The target was a transcriptional regulator from Burkholderiales, possibly a single domain of the protein.

Target sequence: MAKPHDLHLFDWNKMIDSFHKESDRGAAVLVGGFVENYLGVYLQSLVVDLKVAEDLFQAVGPLSSFNQRIAVARAFGFISKGDYDDLNLIRRIRNHFAHHPLEASFSASPVAQLATRLSEQKTASESHLNSLEERNKLAYLYSCAQLCGRLHLRMEKREKAAEETRR

Starting nanobody, numbered sequentially along the chain: QVQLVESGGGLVQAGGSLRLSCGASGTDLYFIVMGWYRQASGKQRELVASIVGPDDTYYADSVKGRFTISRDNAKNTVYLQMNSLKPEDTAVYYCKAIAIVGLRLEKYWGQGTQVTVSS

Modelled complex:
């Protein structure tokens, strides 16, 4: 079982290597799916009874879907309001690409409007990229990666606290 | 191509302060996690502080309240302000960063800077 910090975060690379990185749909669905799964890992790291918790994540359980994970994480204060807002934008962008494989793009409605609200939009707009599509894709990528970084940091904090308690 | 370079280490008396800097070079870099680790002689390398974006930080209990991590994205630099230093803080301090390069995550370590706190 992989540890929740660097090893799990770097499974990002295995995910990226498994698909063609140039497809906007592939990137949106793949990276959004990684965020969904990593949020699941984060929530599992917060449970106190692993055996009971397994049922929560099963196919029809209350933590089986992206929107359920986001809602529970926010309702219990495990993620910030900023995280919550970003996660919902990420979920909606990913879902749009998944359901509209031929027409979805980062430069078209509704994805373009959603992407302008992502927390990393300013950083992406300060890059040397020239097109709206490239900037919005980068904002999505950066927001997903930063969110995974925040979840990683919070899991690392918990792991260190648990080690100190066992001593 | 990416190079992490630490600076600001040295000898200081107990109760003193030091500010460590870690600069990064390279084009089109986006850092996700930056942090400081330390390794005292004969001990395992331990995490001291980490930062992800402006509002997410972590501090080891042993340094909480005394050390402050911050970053300047315009300079690709992370800082560790170390106040109220104790002899127990003596160690080699290493900068670590995780960045997106292309679509992939890459991990970088600096070479370390010695911090020695005398009693």

All structures here were modeled, and every effect on binding is a prediction drawn from them rather than a measurement.

The first trial put Ile32Gln + Asp56Gln into the nanobody, and predicted affinity was far lower. Ile32 in CDR1 had rested against the target's Ala145, while Asp56 in CDR2 had lain against its Arg150 and formed a salt bridge with its Arg154. The variant could not be placed on the target with confidence, so the loss of a nonpolar contact and of a charge pair were only possible explanations. The starting design remained the reference, the best design so far.

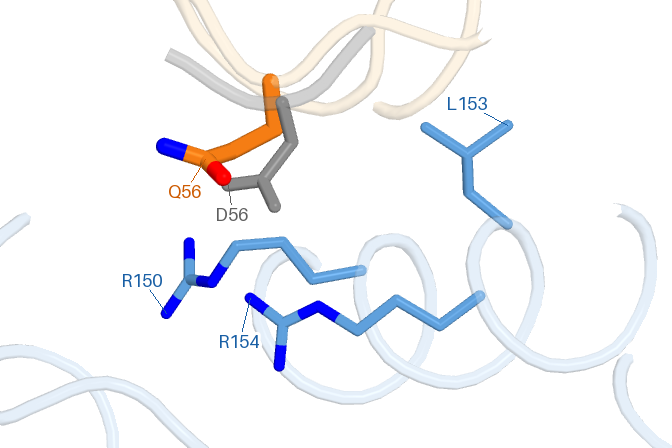
Asp56Gln laid onto the earlier design's pose near Arg150, Leu153 and Arg154, with the old side chain gray, the new one orange and target residues blue. Throughout, dashed lines are the polar contacts of just the one model drawn; only those that persist from model to model count as bonds in the text.

In the Tyr30Phe variant, the modeled interaction with the target was strengthened. Removing the hydroxyl from this CDR1 residue cost hydrogen bonds to the target's Glu120 and Gln146, but the ring still touched both, along with Thr123 and Tyr142. The binder's Ile100 also reached target Trp12. Ring packing appeared to matter more than the hydrogen bonds, which may not have repaid the cost of taking a hydroxyl out of water. This variant became the reference.

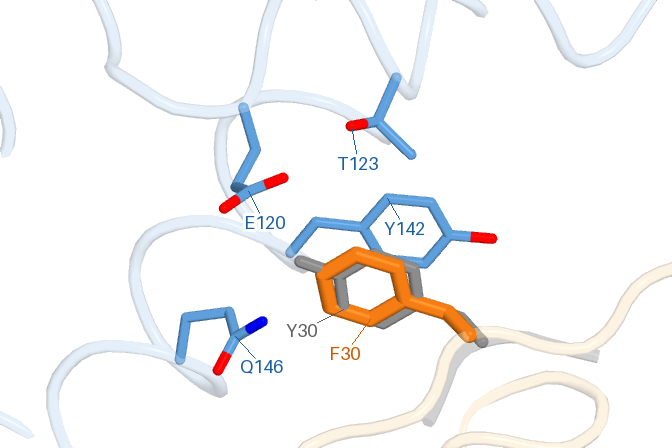
Tyr30Phe with target residues Glu120, Thr123, Tyr142 and Gln146.

The Ile32Val + Tyr58Leu variant looked like a better binder than the reference in the predictions. Val32 kept the contact with target Ala145 and gave up one with Gln146. In CDR2, Tyr58 had lain along the target's Lys157 and Lys160, whereas Leu58 met Lys157 and the nonpolar Leu153. Framework Asp61 gained a salt bridge to target Lys160, possibly because the tyrosine ring was out of the way. The two effects could not be separated, and both mutations were carried forward.

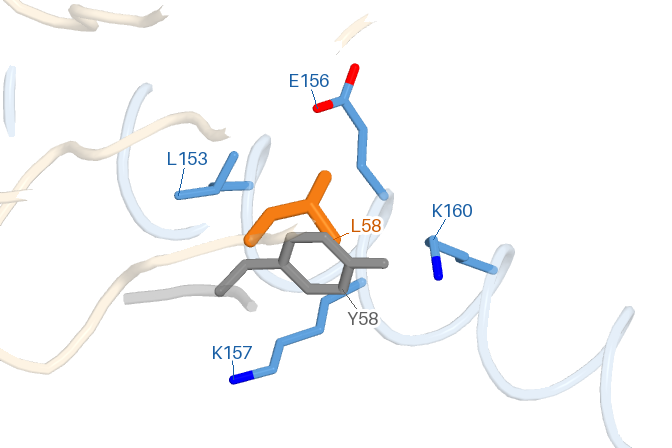
Tyr58Leu with target residues Leu153, Glu156, Lys157 and Lys160.

After Phe30Pro + Gly102Asp, the binder showed a large loss in predicted affinity relative to the reference. Proline kept target Thr123 but lost Glu120, Tyr142 and Gln146, and position 102 in CDR3 only grazed the target with either side chain. The binder's Asp61 lost its salt bridge, and its Ile100 left target Trp12. The missing ring was a plausible cause, although both mutations also restrict backbone freedom and might have reshaped their loops. Neither was kept.

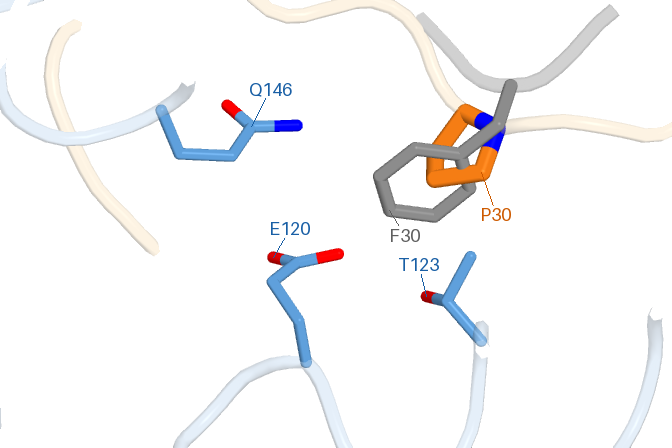
Phe30Pro near target Glu120, Thr123 and Gln146, with the old binder laid onto the new pose.

Once Phe30His was in the sequence, computed affinity was lower. Histidine hydrogen-bonded to target Glu120 and stayed against Thr123 and Tyr142, but no longer covered Gln146. The pose shifted, making some new contacts while separating the binder's Val32, Val52 and Asp56 from target Ala145, Gly149 and Arg150, respectively. As with tyrosine, a ring that bonded to Glu120 fared worse than a nonpolar one, and Phe30 stayed.

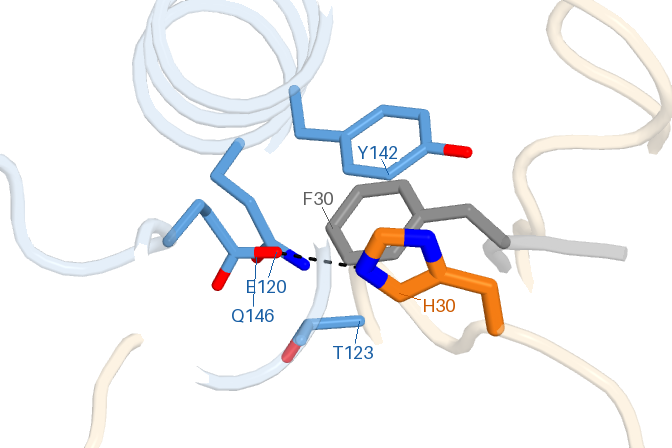
Phe30His with target residues Glu120, Thr123, Tyr142 and Gln146.

In the Ile100Leu + Leu103Phe variant, the predicted interaction was strengthened. Both positions are in CDR3. Leu100 touched the same target residues as isoleucine had: Trp12, Leu141, Tyr142 and Ala145. Phe103 kept the backbone hydrogen bond to target Trp12 and the packing against Ile16 and Leu141, and traded Glu22 for Lys137. A closer fit to this largely hydrophobic surface may have explained the gain, though neither mutation was tested alone. The pair entered the reference.

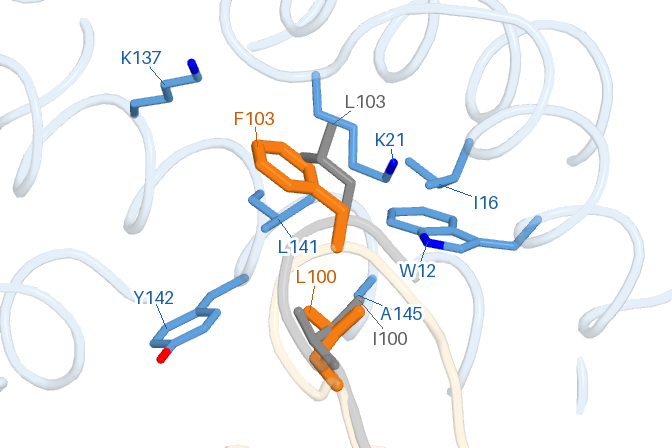
Ile100Leu + Leu103Phe with target residues including Trp12, Ile16, Lys137, Leu141, Tyr142 and Ala145.

The Asp56Gln + Leu105Glu variant was predicted to be a far worse binder than the reference. Gln56 stayed against target Arg150 but lost the salt bridge to Arg154. Leu105 in CDR3 had nestled among the target's Leu9, Phe10 and Trp12. Glutamate left Leu9 and Phe10 and hydrogen-bonded to His8 and Tyr142 as the pose shifted. New contacts, including a salt bridge from the binder's Lys96 to target Asp6, apparently did not make up for the disruption at both sites, and the variant was dropped.

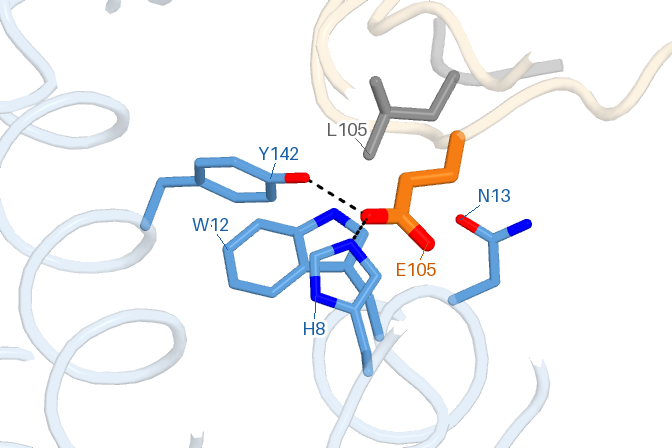
Leu105Glu near target His8, Trp12, Asn13 and Tyr142, with the old binder laid onto the new pose.

After Ile51Met + Gly102Ser, the binder showed rough parity with the reference in predicted affinity. Position 51 in CDR2 only brushed target Leu153 before and after. Ser102 added a hydrogen bond to target Lys21 where glycine had made little contact. Such a bond at the edge of an interface competes with water, which may be why no benefit appeared. The reference was unchanged.

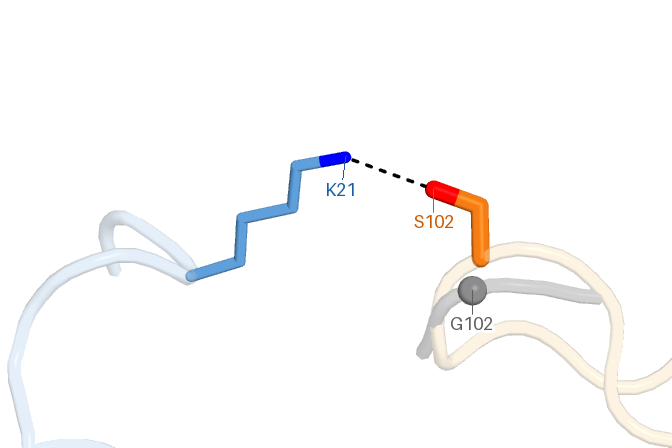
Gly102Ser with target residue Lys21.

Once Tyr59Leu + Leu105Val was in the sequence, modeled affinity was lower. Tyr59 in CDR2 had only skimmed target Lys160, and leucine made no lasting contact. The shorter Val105 held on to target Leu9 and Trp12 but lost Phe10, as did the binder's Lys107. The salt bridge from Asp61 to target Lys160 also disappeared. Either mutation could have contributed, and neither was retained.

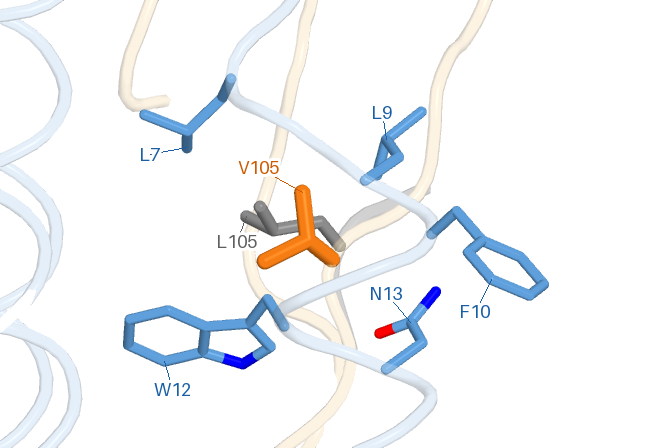
Leu105Val with target residues Leu7, Leu9, Phe10, Trp12 and Asn13.

In the Phe103Trp + Leu105Val variant, the computed interaction was weakened. Tryptophan kept the contacts of phenylalanine, extended to the target's Asp24, Ala27 and Val31, and hydrogen-bonded to Asp24. Val105 again covered only part of the leucine's site, this time missing target Leu9. The wider reach of Trp103 did not yield a better design, but its own effect could have been masked by the valine. Phe103 and Leu105 stayed.

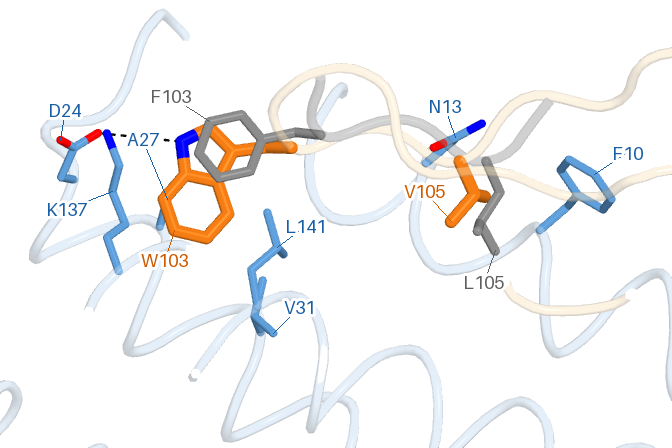
Phe103Trp + Leu105Val with target residues including Phe10, Asn13, Asp24, Ala27, Val31 and Leu141.

The Ile51Tyr + Asp56Gln variant looked like a worse binder than the reference when modeled. Tyr51, like isoleucine, hardly reached target Leu153. Gln56 lay against the target's Arg150 and Arg154 but had no charge to pair with them, and the binder's Asp61 lost its salt bridge too. This pointed to a need for an acid at position 56, although the bulky tyrosine might also have disturbed CDR2. The variant was set aside.

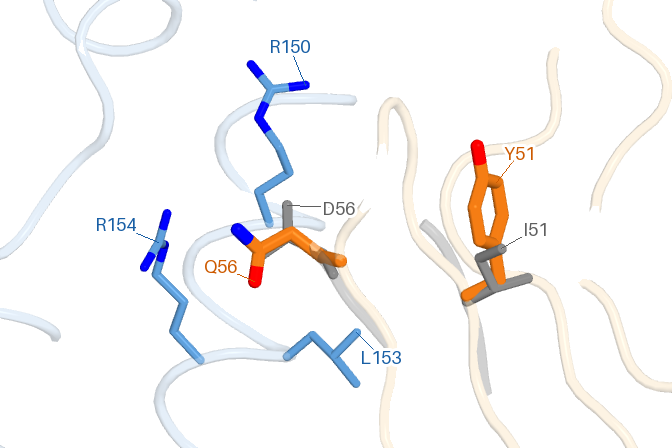
Ile51Tyr + Asp56Gln with target residues Arg150, Leu153 and Arg154.

After Ile51Val alone, predicted affinity was about level with the reference. Valine made the same glancing contact with target Leu153, and nothing else changed at the interface. Position 51 appeared to contribute little direct binding, and isoleucine was kept.

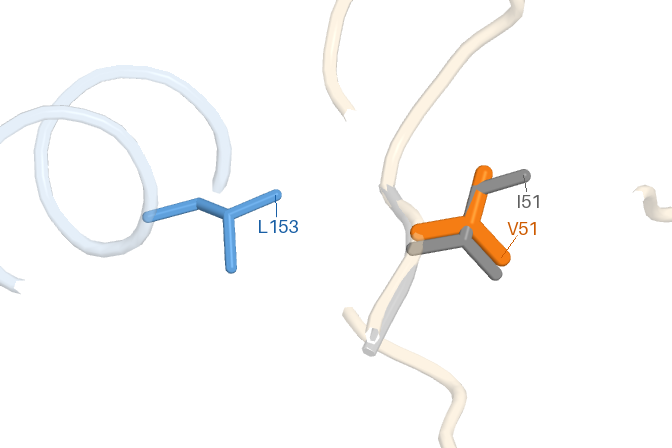
Ile51Val with target residue Leu153.

Once Asp56Arg + Arg104Lys was in the sequence, predicted affinity was far lower. Asp56 had paired with target Arg154, and Arg104 in CDR3 had rested on target Asn13 and paired with Asp17. No reliable pose emerged, so the new contacts were unknown. Repulsion between Arg56 and the target's Arg150 and Arg154 was a reasonable suspect, but lysine, despite keeping the charge at 104, may also have fitted less well. The reference stood.

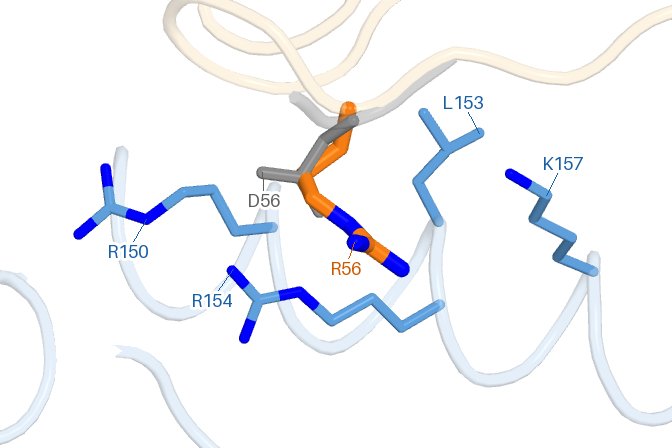
Asp56Arg laid onto the earlier design's pose near target Arg150, Leu153, Arg154 and Lys157.

In the Leu105Glu variant, the modeled interaction was greatly weakened. Glutamate kept the backbone hydrogen bond to target Asn13, touched Leu9 and bonded to its backbone, but lost Phe10 and Trp12. The binder's Ile98 and Lys107 also came away from Phe10, while its Val32 picked up some contacts. This mutation was thus enough by itself for a large predicted loss, probably because it put a charge into a hydrophobic site. It was rejected.

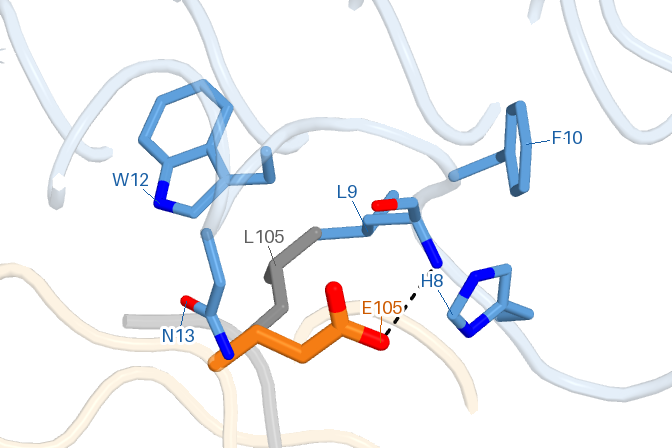
Leu105Glu with target residues His8, Leu9, Phe10, Trp12 and Asn13.

The Asp56Val + Leu58Trp variant looked like a far worse binder than the reference in the calculations. Val56 touched the target's Arg150, Leu153 and Arg154, and Trp58 added Lys160 to the contacts leucine had made. However, the salt bridge to Arg154 was gone, as was the backbone hydrogen bond from the binder's Thr57 to target Lys157. Extra nonpolar contact did not seem to replace these polar interactions, and both mutations were discarded.

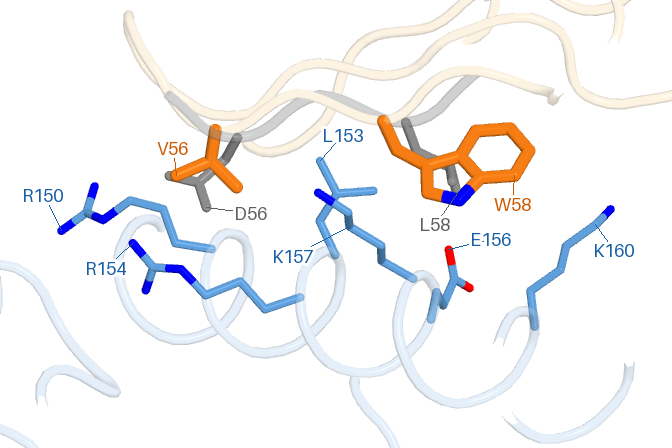
Asp56Val + Leu58Trp with target residues Arg150, Leu153, Arg154, Glu156, Lys157 and Lys160.

After Leu58Gln + Phe103Asn, the binder showed a loss in expected affinity relative to the reference. Gln58 preserved the contacts with target Leu153 and Lys157 and added a hydrogen bond to Glu156, but the binder's Asp61 lost its salt bridge. The small, polar Asn103 kept its backbone bond to target Trp12 and its contact with Ile16, but no longer reached Lys137 or Leu141. Reduced hydrophobic cover was a likely contributor, and the reference was retained.

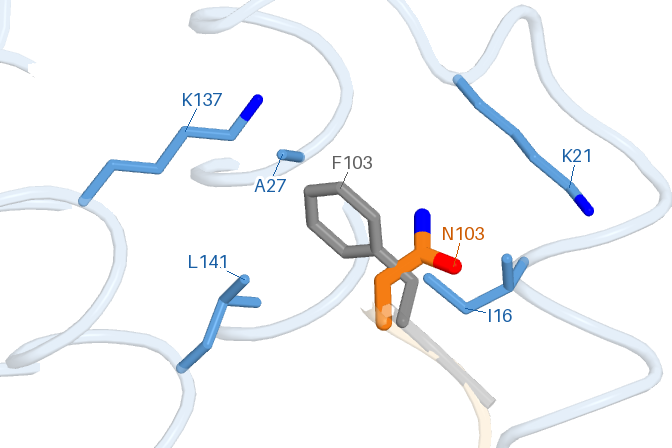
Phe103Asn with target residues Ile16, Lys21, Ala27, Lys137 and Leu141.

Once Leu105Lys was in the sequence, computed affinity was lower. Lysine kept target Trp12 and the backbone bond to Asn13 but lost Leu9 and Phe10, and the binder's Ile98 and Lys107 again left Phe10. Charge of either sign therefore appeared to suit this site poorly, and Leu105 stayed.

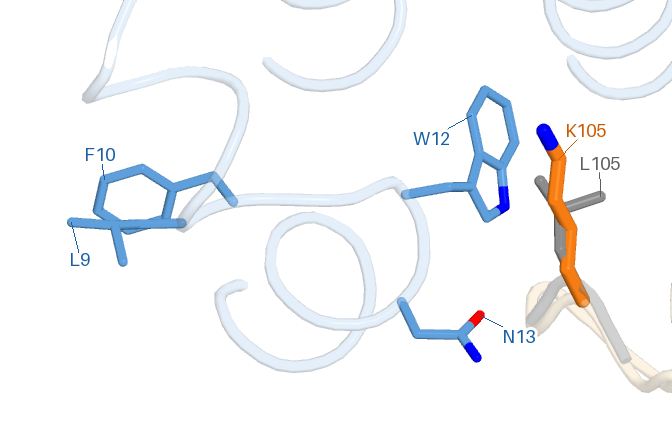
Leu105Lys with target residues Leu9, Phe10, Trp12 and Asn13.

The best design overall carried Tyr30Phe + Ile32Val + Tyr58Leu + Ile100Leu + Leu103Phe. It had a confidently modeled interface and was predicted to bind far better than the starting nanobody.

Final sequence: QVQLVESGGGLVQAGGSLRLSCGASGTDLFFVVMGWYRQASGKQRELVASIVGPDDTLYADSVKGRFTISRDNAKNTVYLQMNSLKPEDTAVYYCKAIALVGFRLEKYWGQGTQVTVSS

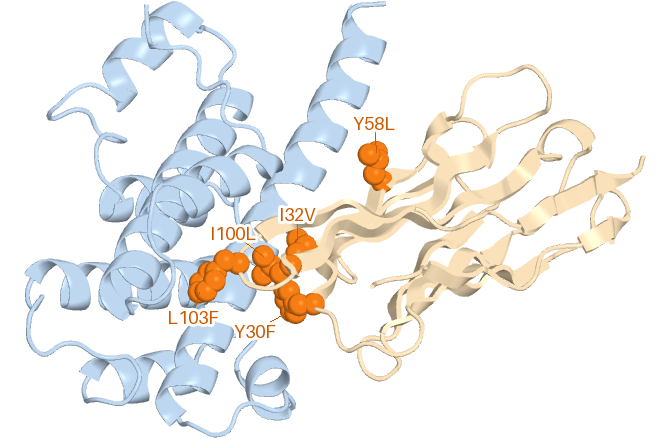
The whole final complex, with the target pale blue, the binder pale orange and side chains that differ from the start as orange spheres.

Against this mostly helical surface, the predictions favored well-fitted hydrophobic side chains supported by a few charge pairs. The clearest preferences, backed by single mutations, were for a nonpolar ring at binder position 30, against target Thr123, Tyr142 and Gln146, and for leucine at 105, among target Leu9, Phe10 and Trp12. Evidence from paired mutations favored Leu100 and Phe103 over the patch around target Trp12, Ile16 and Leu141, along with the compact aliphatic Val32 and Leu58 against target Ala145 and Leu153.

The predictions also favored keeping Asp56 opposite target Arg150 and Arg154, since every variant that replaced it fared worse, though each carried a second mutation. The best design kept salt bridges from Arg104 to target Asp17 and from Asp61 to target Lys160, whose separate worth was not established. Positions 51 and 102 offered no evident gain. The changes to avoid, by these predictions, were a polar ring or proline at 30, a charged or shorter side chain at 105, loss of the acid at 56, and giving up hydrophobic packing for an extra hydrogen bond.